A glutamate juts from a helix in the middle of this binding site, with arginines further along the same helix and a leucine-bearing loop just before it. The site belongs to a bacterial protein of the antibiotic biosynthesis monooxygenase family, and the binder is a nanobody.

The target sequence: MFIAVYEFDVKEGRESAFRAAWVEVTEAIYAQCGSLGSRLHSTNRPNIFVGYAQWPSRAQWEKDHVLLGEGYERARATMRDCLVSSKTIHELEVCDDYLQSEAAER

The starting nanobody: EVQLVESGGGLVQPGGSLRLSCAASGYTLSRLVNGWYRQAPGKGREFVAAINSSGGTVYADSVKGRFTISRDNSKNTVYLQMNSLRAEDTAVYYCAAYYPYFPEYDYWGQGTQVTVSS

Structure prediction before any mutation:
Amino acid sequence: MFIAVYEFDVKEGRESAFRAAWVEVTEAIYAQCGSLGSRLHSTNRPNIFVGYAQWPSRAQWEKDHVLLGEGYERARATMRDCLVSSKTIHELEVCDDYLQSEAAER
Amino acid sequence: EVQLVESGGGLVQPGGSLRLSCAASGYTLSRLVNGWYRQAPGKGREFVAAINSSGGTVYADSVKGRFTISRDNSKNTVYLQMNSLRAEDTAVYYCAAYYPYFPEYDYWGQGTQVTVSS
């Protein structure tokens, strides 16, 4: 199982718009691209968010997926307009997995 | 190094046409989603059109039927044919190339100005 971790530096005052757009983007990716789902995390800095994305493999994450529809493209553009910057900060392969269902549901 | 360079902008009368070009270097366009976005003064960047690796297209409702996105892989170039131009189409037009899941793969050109004025 492959994990991508992203850091998002969000423009001050655009946090709510960013989060709403992120949800729309993430839902489309999950529905159409074989993602195993994602989480968005606040941090101890109000403008910095961390995204966690699960994929079956690195190859599936890197694949040239066809993402499709004006709704997705608008949401992606809105999300981008809310950002100062973003980057992939970690690319991980799960080697040992002891997550419990109660922790994963929180 | 990935570079995107737009050209073809200019001043045009309402009802006129322009063709924008976006030349790419440093990667093969056929592997990414290619898009056109626009930004009018004092507004956020607005989606215009996108073309995927399979040739599928999507358009903003405001340009559907008037604008056509296309790609020439032999020239590593993306085009936006803009017909029946209106004053509301006045903006800086940006070419983009991206994967949906890689925030670092968000490549943008510097933009080309399109002005629709009588």

Residues are numbered sequentially along each chain, without an antibody numbering scheme. Every structure here is modelled, and every effect comes from comparing predictions rather than from measurement.

That glutamate is the target's E73, and it starts out hydrogen-bonded to the nanobody's Y37 and Y98. The nanobody's third binding loop, CDR3, reaches from this helix to the target's strands, while CDR2 and the framework meet the loop and the start of the helix. Each variant is built on the best design so far and compared with it.

## Positions 32 and 106

True or false: L32G/D106K is predicted to make the nanobody a weaker binder. True, and much weaker, with no reliable placement on the target. D106, in CDR3, forms salt bridges with the target's R76 and R80, so a lysine there would put positive charge beside positive charge. That is a plausible cause, though glycine could also loosen CDR1, where L32 has no consistent target contact.

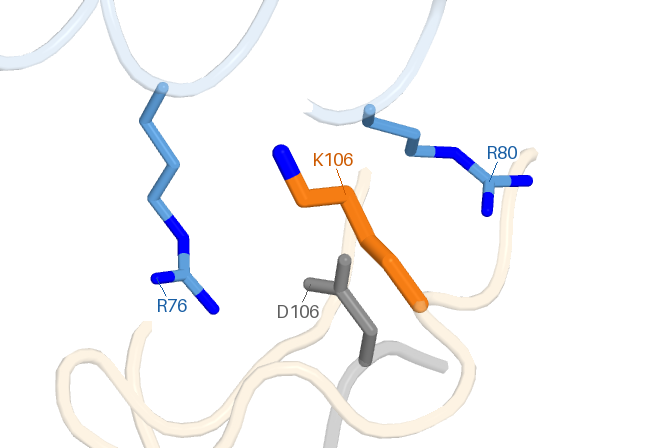
D106K beside the target's R76 and R80, with the old side chain in gray, the new one in orange and target residues in blue. Only one of the repeated predictions is pictured each time, with dashes for its possible hydrogen bonds; the text goes by what most predictions agree on, which may be fewer bonds.

## Position 33

Does the V33N variant lose predicted affinity for the target? No, affinity is preserved. The nanobody's V33, in CDR1, has no lasting contact, and asparagine only grazes the target's D64 and L67. The polar group seems to find little to do.

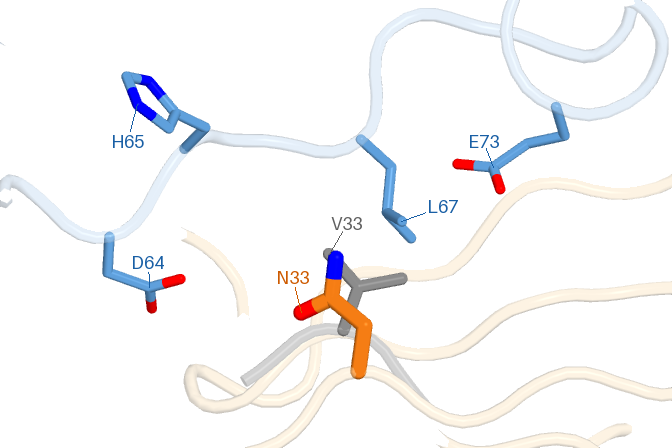
V33N with the target's D64, H65, L67 and E73.

## Positions 101 and 104

Does Y101G/E104D improve modelled binding? No, it's roughly neutral. Y101, in CDR3, nestles against the target's I29, C33, W55 and H65 and makes a backbone hydrogen bond to Y6, whereas glycine makes only faint contact. D104 keeps the glutamate's hydrogen bonds to the target's T88 and adds a backbone bond to S86.

The backbones of the nanobody's F102 and Y105 also gain bonds to the target's R76. These new interactions may offset the missing ring.

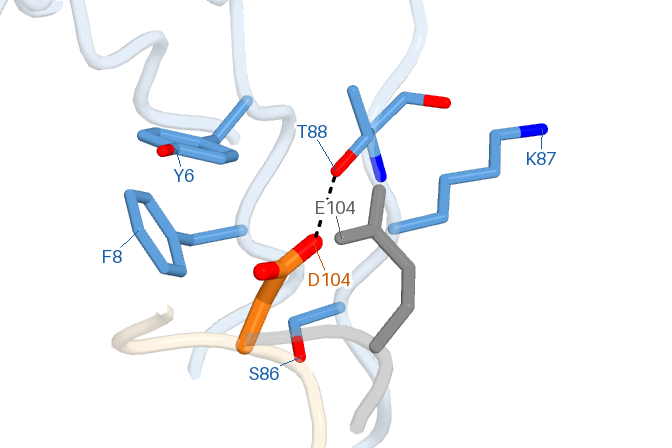
E104D near the target's Y6, F8, S86, K87 and T88, with the old binder laid onto the new pose.

## Positions 52 and 106

Is predicted binding preserved in the N52H/D106E variant? No, it's reduced, and the model cannot settle on a pose. N52, in CDR2, just brushes the target's V66, and a histidine ring may be awkward beside that loop. Glutamate at 106 keeps the charge that suits the target's arginines but extends its reach. This variant alone cannot separate the two effects.

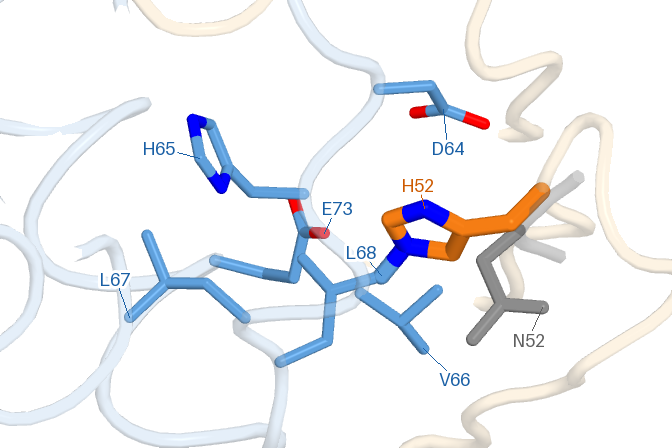
N52H beside the target's loop from D64 to L68, and E73.

## Position 104

Does E104Y leave predicted binding unchanged? Yes, essentially. Tyrosine gives up the glutamate's hydrogen bonds to the target's T88, lies against Y6, F8 and M79 instead, and bonds to S86 through its backbone. The nanobody's Y101 loses its bond to the target's Y6. It looks like an even trade of polar contacts for nonpolar ones.

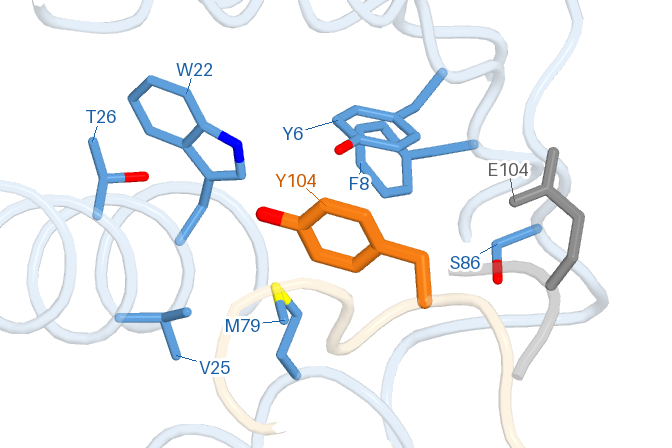
E104Y among target residues including Y6, F8, M79 and S86, with the old binder laid onto the new pose.

## Positions 98 and 102

What happens to predicted binding when the nanobody carries Y98L/F102Y? It probably deteriorates, and the pose becomes uncertain. Y98, in CDR3, hydrogen-bonds to the target's E73 and leans on R76; leucine has neither the hydroxyl nor the flat ring. F102 rests against the target's W61 and E62, where an added hydroxyl would need accommodating. Either substitution could contribute.

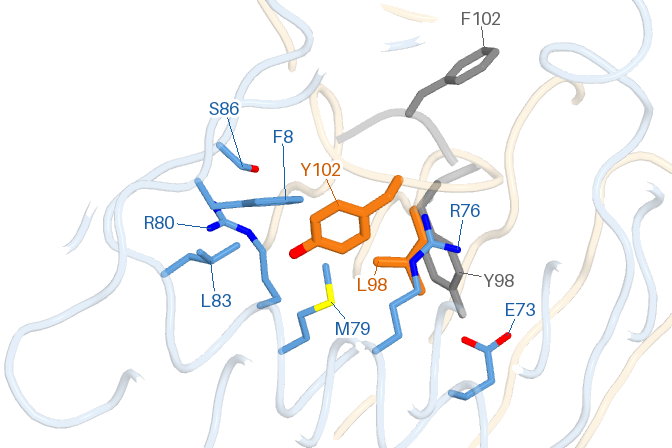
Y98L/F102Y with target residues including F8, E73, R76 and R80.

## Positions 98 and 100

True or false: Y98F/P100L weakens modelled binding. True, by a wide margin, and no dependable complex emerges. Phenylalanine keeps the ring at 98 but cannot hydrogen-bond to the target's E73, which hints that the hydroxyl matters. However, P100, which only skims the target's I29 and Y72, changes too, so the hydroxyl is not tested alone.

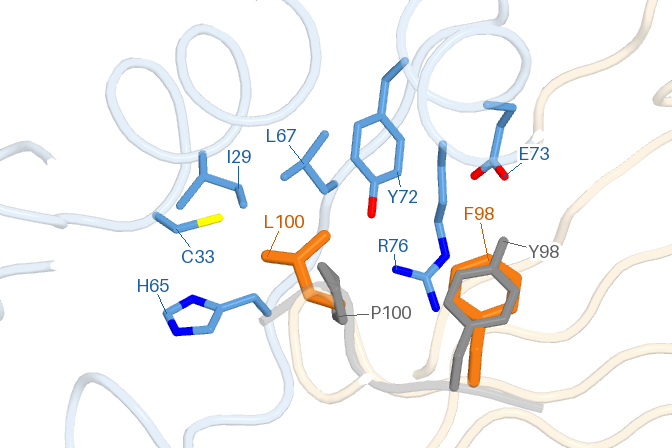
Y98F/P100L with target residues including I29, Y72, E73 and R76.

## Another pair at 98 and 102

Does the Y98P/F102H variant lose predicted affinity? Yes, a great deal, along with any well-defined pose. Proline removes the tyrosine's bond to the target's E73 and restricts the CDR3 backbone. Histidine offers the target's W61 a smaller, more polar ring than phenylalanine does. Their separate costs are unknown.

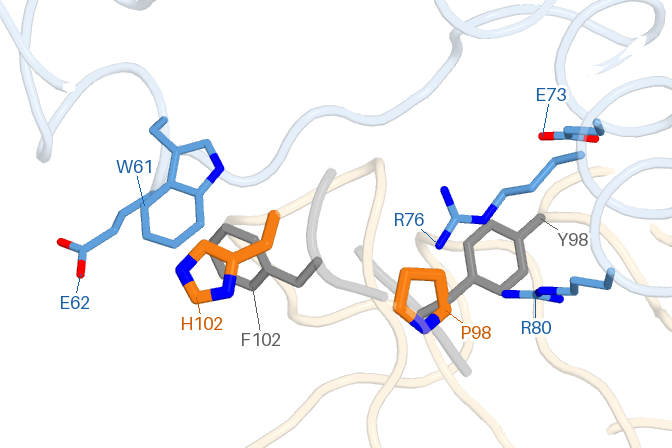
Y98P/F102H with the target's W61, E62, E73, R76 and R80.

## Positions 58 and 98

Does V58N/Y98Q improve predicted binding? No, it makes it far worse, and the model is unsure where the nanobody goes. V58, in CDR2, covers the target's G69, a snug contact that may favor a nonpolar side chain. Glutamine at 98 can donate a hydrogen bond, but it is shorter and more flexible than tyrosine and may not engage the target's E73 and R76 together.

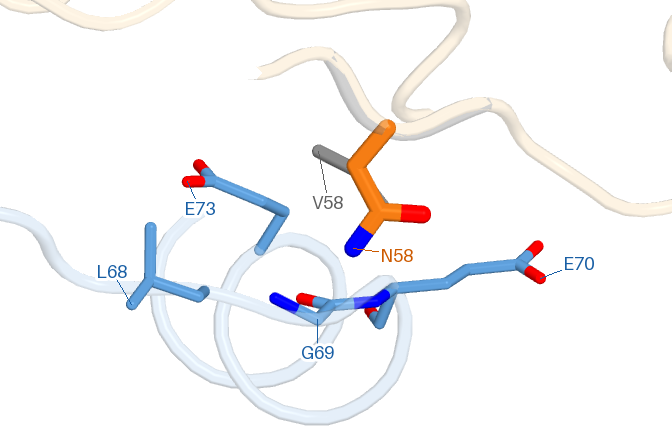
V58N near the target's L68, G69, E70 and E73, with the variant laid onto the earlier design's pose.

## Positions 98 and 106

Is modelled binding preserved in the Y98H/D106N variant? No, it's sharply reduced, with no trustworthy pose. Histidine has less reach than tyrosine toward the target's E73, and asparagine lacks the charge to form salt bridges with R76 and R80. Both of these grips on the helix are probably weakened at once.

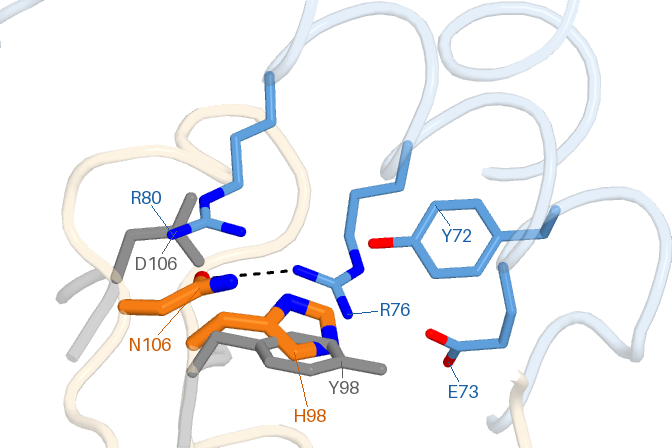
Y98H/D106N with the target's Y72, E73, R76 and R80.

## Position 104 again

Does E104S leave predicted binding unchanged? Yes, about the same. Serine loses the hydrogen bonds to the target's T88 and only brushes that strand. The pose shifts, bringing the nanobody's F102 against the target's Y6 and P103 against F8. Together with the tyrosine result, this suggests the bonds to T88 are dispensable.

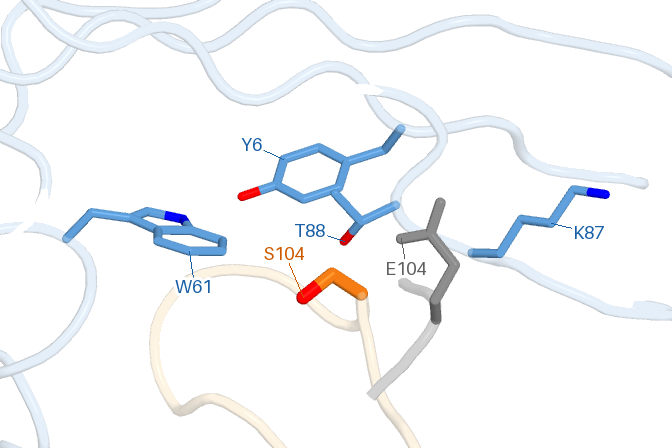
E104S near the target's Y6, W61, K87 and T88, with the old binder laid onto the new pose.

## Positions 59 and 106

What happens to predicted binding with Y59A/D106E? It probably stays level. Y59, in CDR2, has only a glancing contact with the target's E70 to lose, and E106 keeps the salt bridges to R76 and R80. Either acidic side chain appears to serve, which makes histidine the likelier source of trouble in N52H/D106E.

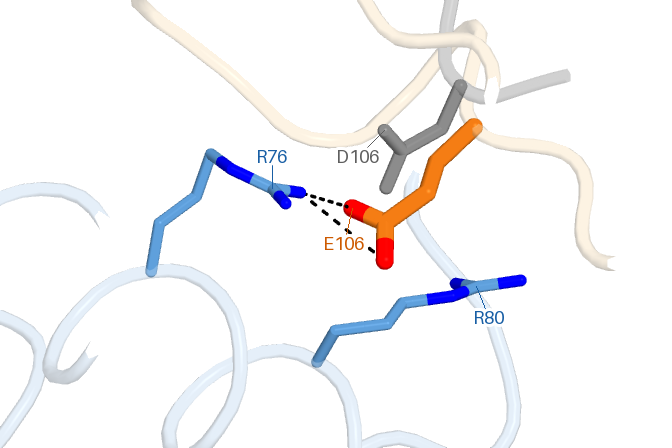
D106E with the target's R76 and R80.

## Position 102

True or false: F102P makes the nanobody a weaker binder in the model. False; predicted binding barely shifts, although the pose does. Position 102 leaves the target's W61 and E62 for Y6, S86 and K87. The nanobody's Y101 loses its backbone bond to the target's Y6, while its Y99 gains one to R76.

Since phenylalanine is replaceable here, suspicion in the earlier 98/102 pairs leans toward position 98.

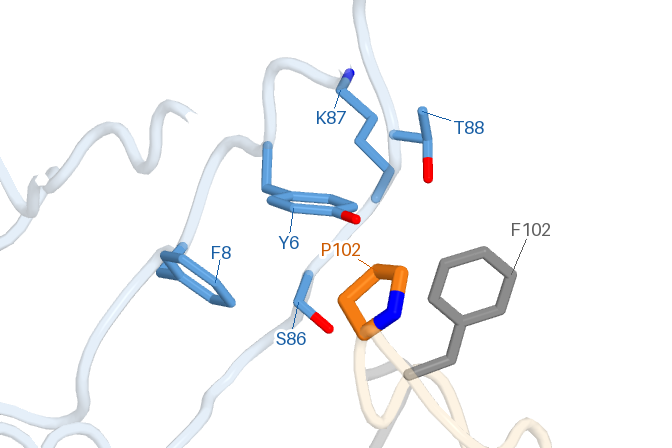
F102P near the target's Y6, F8, S86, K87 and T88, with the old binder laid onto the new pose.

## Position 100

Does the P100Y variant lose predicted affinity? No, it gains affinity. Where proline hardly reaches the target's I29 and Y72, tyrosine fits against L68, Y72, E73 and R76 and hydrogen-bonds to E73. The ring seems to fill unused space between loop and helix while offering the glutamate another polar partner. P100Y is carried forward as the best design so far.

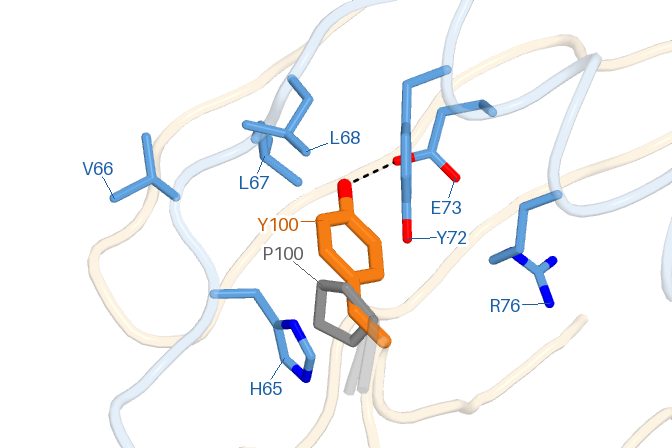
P100Y with the target's H65 to L68, Y72, E73 and R76.

## Positions 98 and 103

Does Y98R/P103F improve modelled binding? No, it makes it much worse, leaving no credible pose. Arginine at 98 could in principle pair with the target's E73, but it also brings positive charge to where tyrosine rests on R76. P103 lies against the target's Y6, S86 and K87, and phenylalanine changes both bulk and backbone freedom there. Either could be responsible.

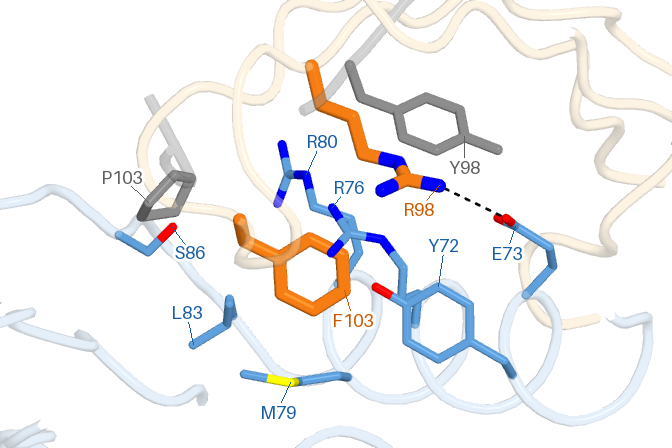
Y98R/P103F with target residues including E73, R76, R80 and S86.

## Position 52

Is predicted binding preserved in the N52W variant? No, it falls steeply, and the model finds no convincing arrangement. In the best design so far, the nanobody's N52 hydrogen-bonds to the backbone of the target's H65 and touches L67. Tryptophan is probably too large for this spot, which would fit the earlier result with histidine.

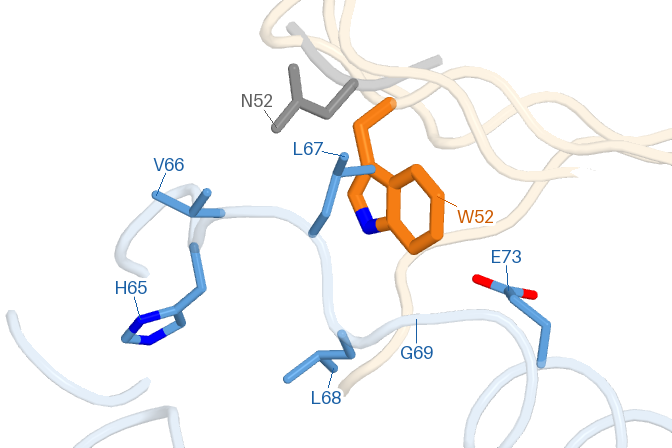
N52W beside the target's loop from H65 to G69, and E73.

## Positions 100 and 106

Does Y100R/D106G leave predicted binding unchanged? No, it goes far down, and the pose is no longer reliable. Arginine removes the ring lying against the target's L68 and Y72 and puts a positive charge near R76. Glycine removes the salt bridge that D106 still makes with the target's R80. The loss cannot be assigned to either alone.

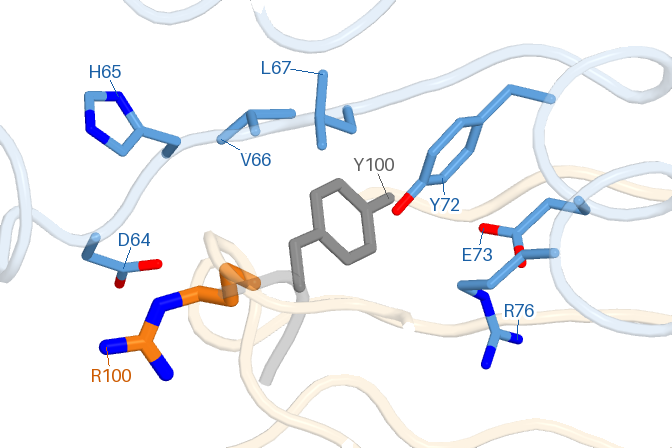
Y100R with target residues including L67, Y72, E73 and R76.

## Positions 99 and 101

What happens to predicted binding when the nanobody carries Y99R/Y101F? It probably improves, and by a lot. Y99, in CDR3, has no persistent contact, whereas arginine hydrogen-bonds to the backbone of the target's E62. F101 keeps the tyrosine's backbone bond to the target's Y6 and its place among I29, C33, W55, W61 and H65, a largely nonpolar pocket that may suit a ring without a hydroxyl.

The nanobody's Y100 also gains contact with the target's L67 and a bond to the backbone of L68. Neither substitution is tested alone, so the credit goes to the pair, and both join P100Y in the best design so far.

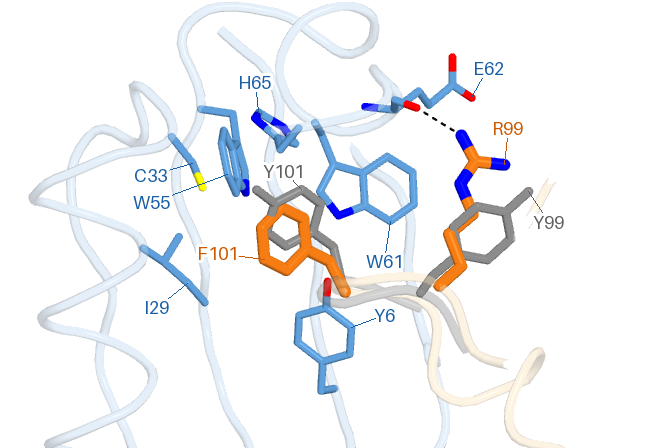
Y99R/Y101F with the target's Y6, I29, C33, W55, W61, E62 and H65.

## Positions 50 and 59

True or false: A50I/Y59W weakens predicted binding. True, and greatly. In CDR2, isoleucine presses against the target's L67 and E73, where alanine only grazes L67, and W59 stays as marginal to the target's E70 as tyrosine was. The nanobody's V33 loses contact with the target's L67, and its Y37 loses a hydrogen bond to R76. Crowding at 50 is possible, but the contacts don't fully explain so large a drop.

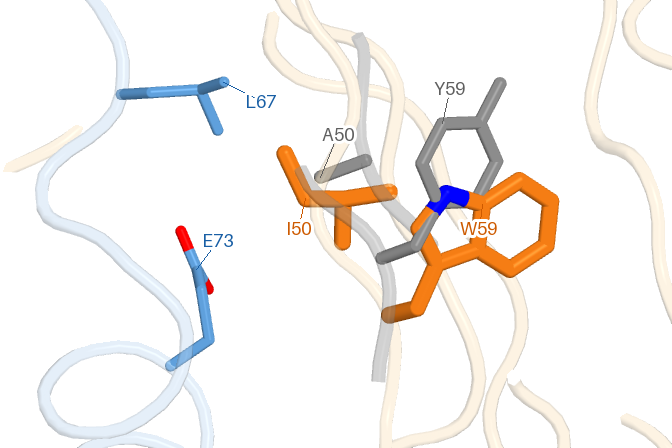
A50I/Y59W with the target's L67 and E73.

## What this target wants

The best design overall carries Y99R/P100Y/Y101F. It is predicted to bind far better than the starting nanobody, and its interface is modelled with confidence.

Its sequence: EVQLVESGGGLVQPGGSLRLSCAASGYTLSRLVNGWYRQAPGKGREFVAAINSSGGTVYADSVKGRFTISRDNSKNTVYLQMNSLRAEDTAVYYCAAYRYFFPEYDYWGQGTQVTVSS

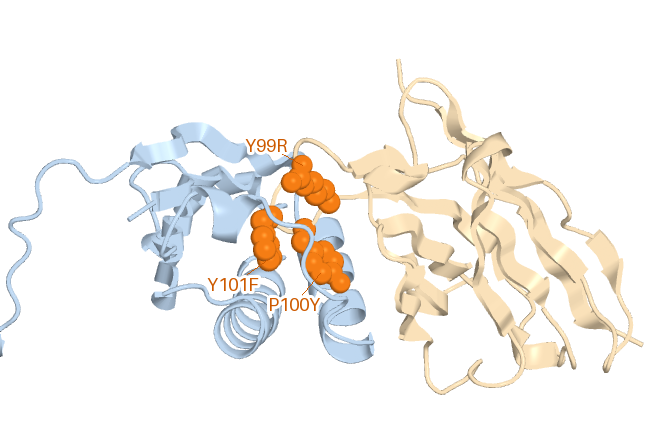
The final complex, with the target in pale blue, the nanobody in pale orange and the side chains that differ from the start as orange spheres.

The predictions favor tyrosines at the nanobody's positions 98 and 100, both hydrogen-bonded to the target's E73 with their rings against the helix. The benefit at 100 is shown by a single substitution. Every variant replacing Y98 fares worse, though each also carries another change. An acidic side chain at 106 suits the target's R80, and the variants that remove or reverse that charge all lose predicted binding, again with a second substitution present.

Arginine at 99 and phenylalanine at 101 are favored as a pair, one reaching the backbone of the target's E62 and the other filling the pocket by I29 and W55. The nanobody's Y37, F47 and V58 remain in place as support along the helix and loop. Positions 102 and 104 are more forgiving, at least in the starting design, apparently because CDR3 can find other contacts.

The models argue against bulky rings at 52, where a small asparagine sits comfortably by the target's L67. More tentatively, they discourage enlarging 50 and 59 together, or placing positive charge at 98, 100 or 106, close to the target's arginines.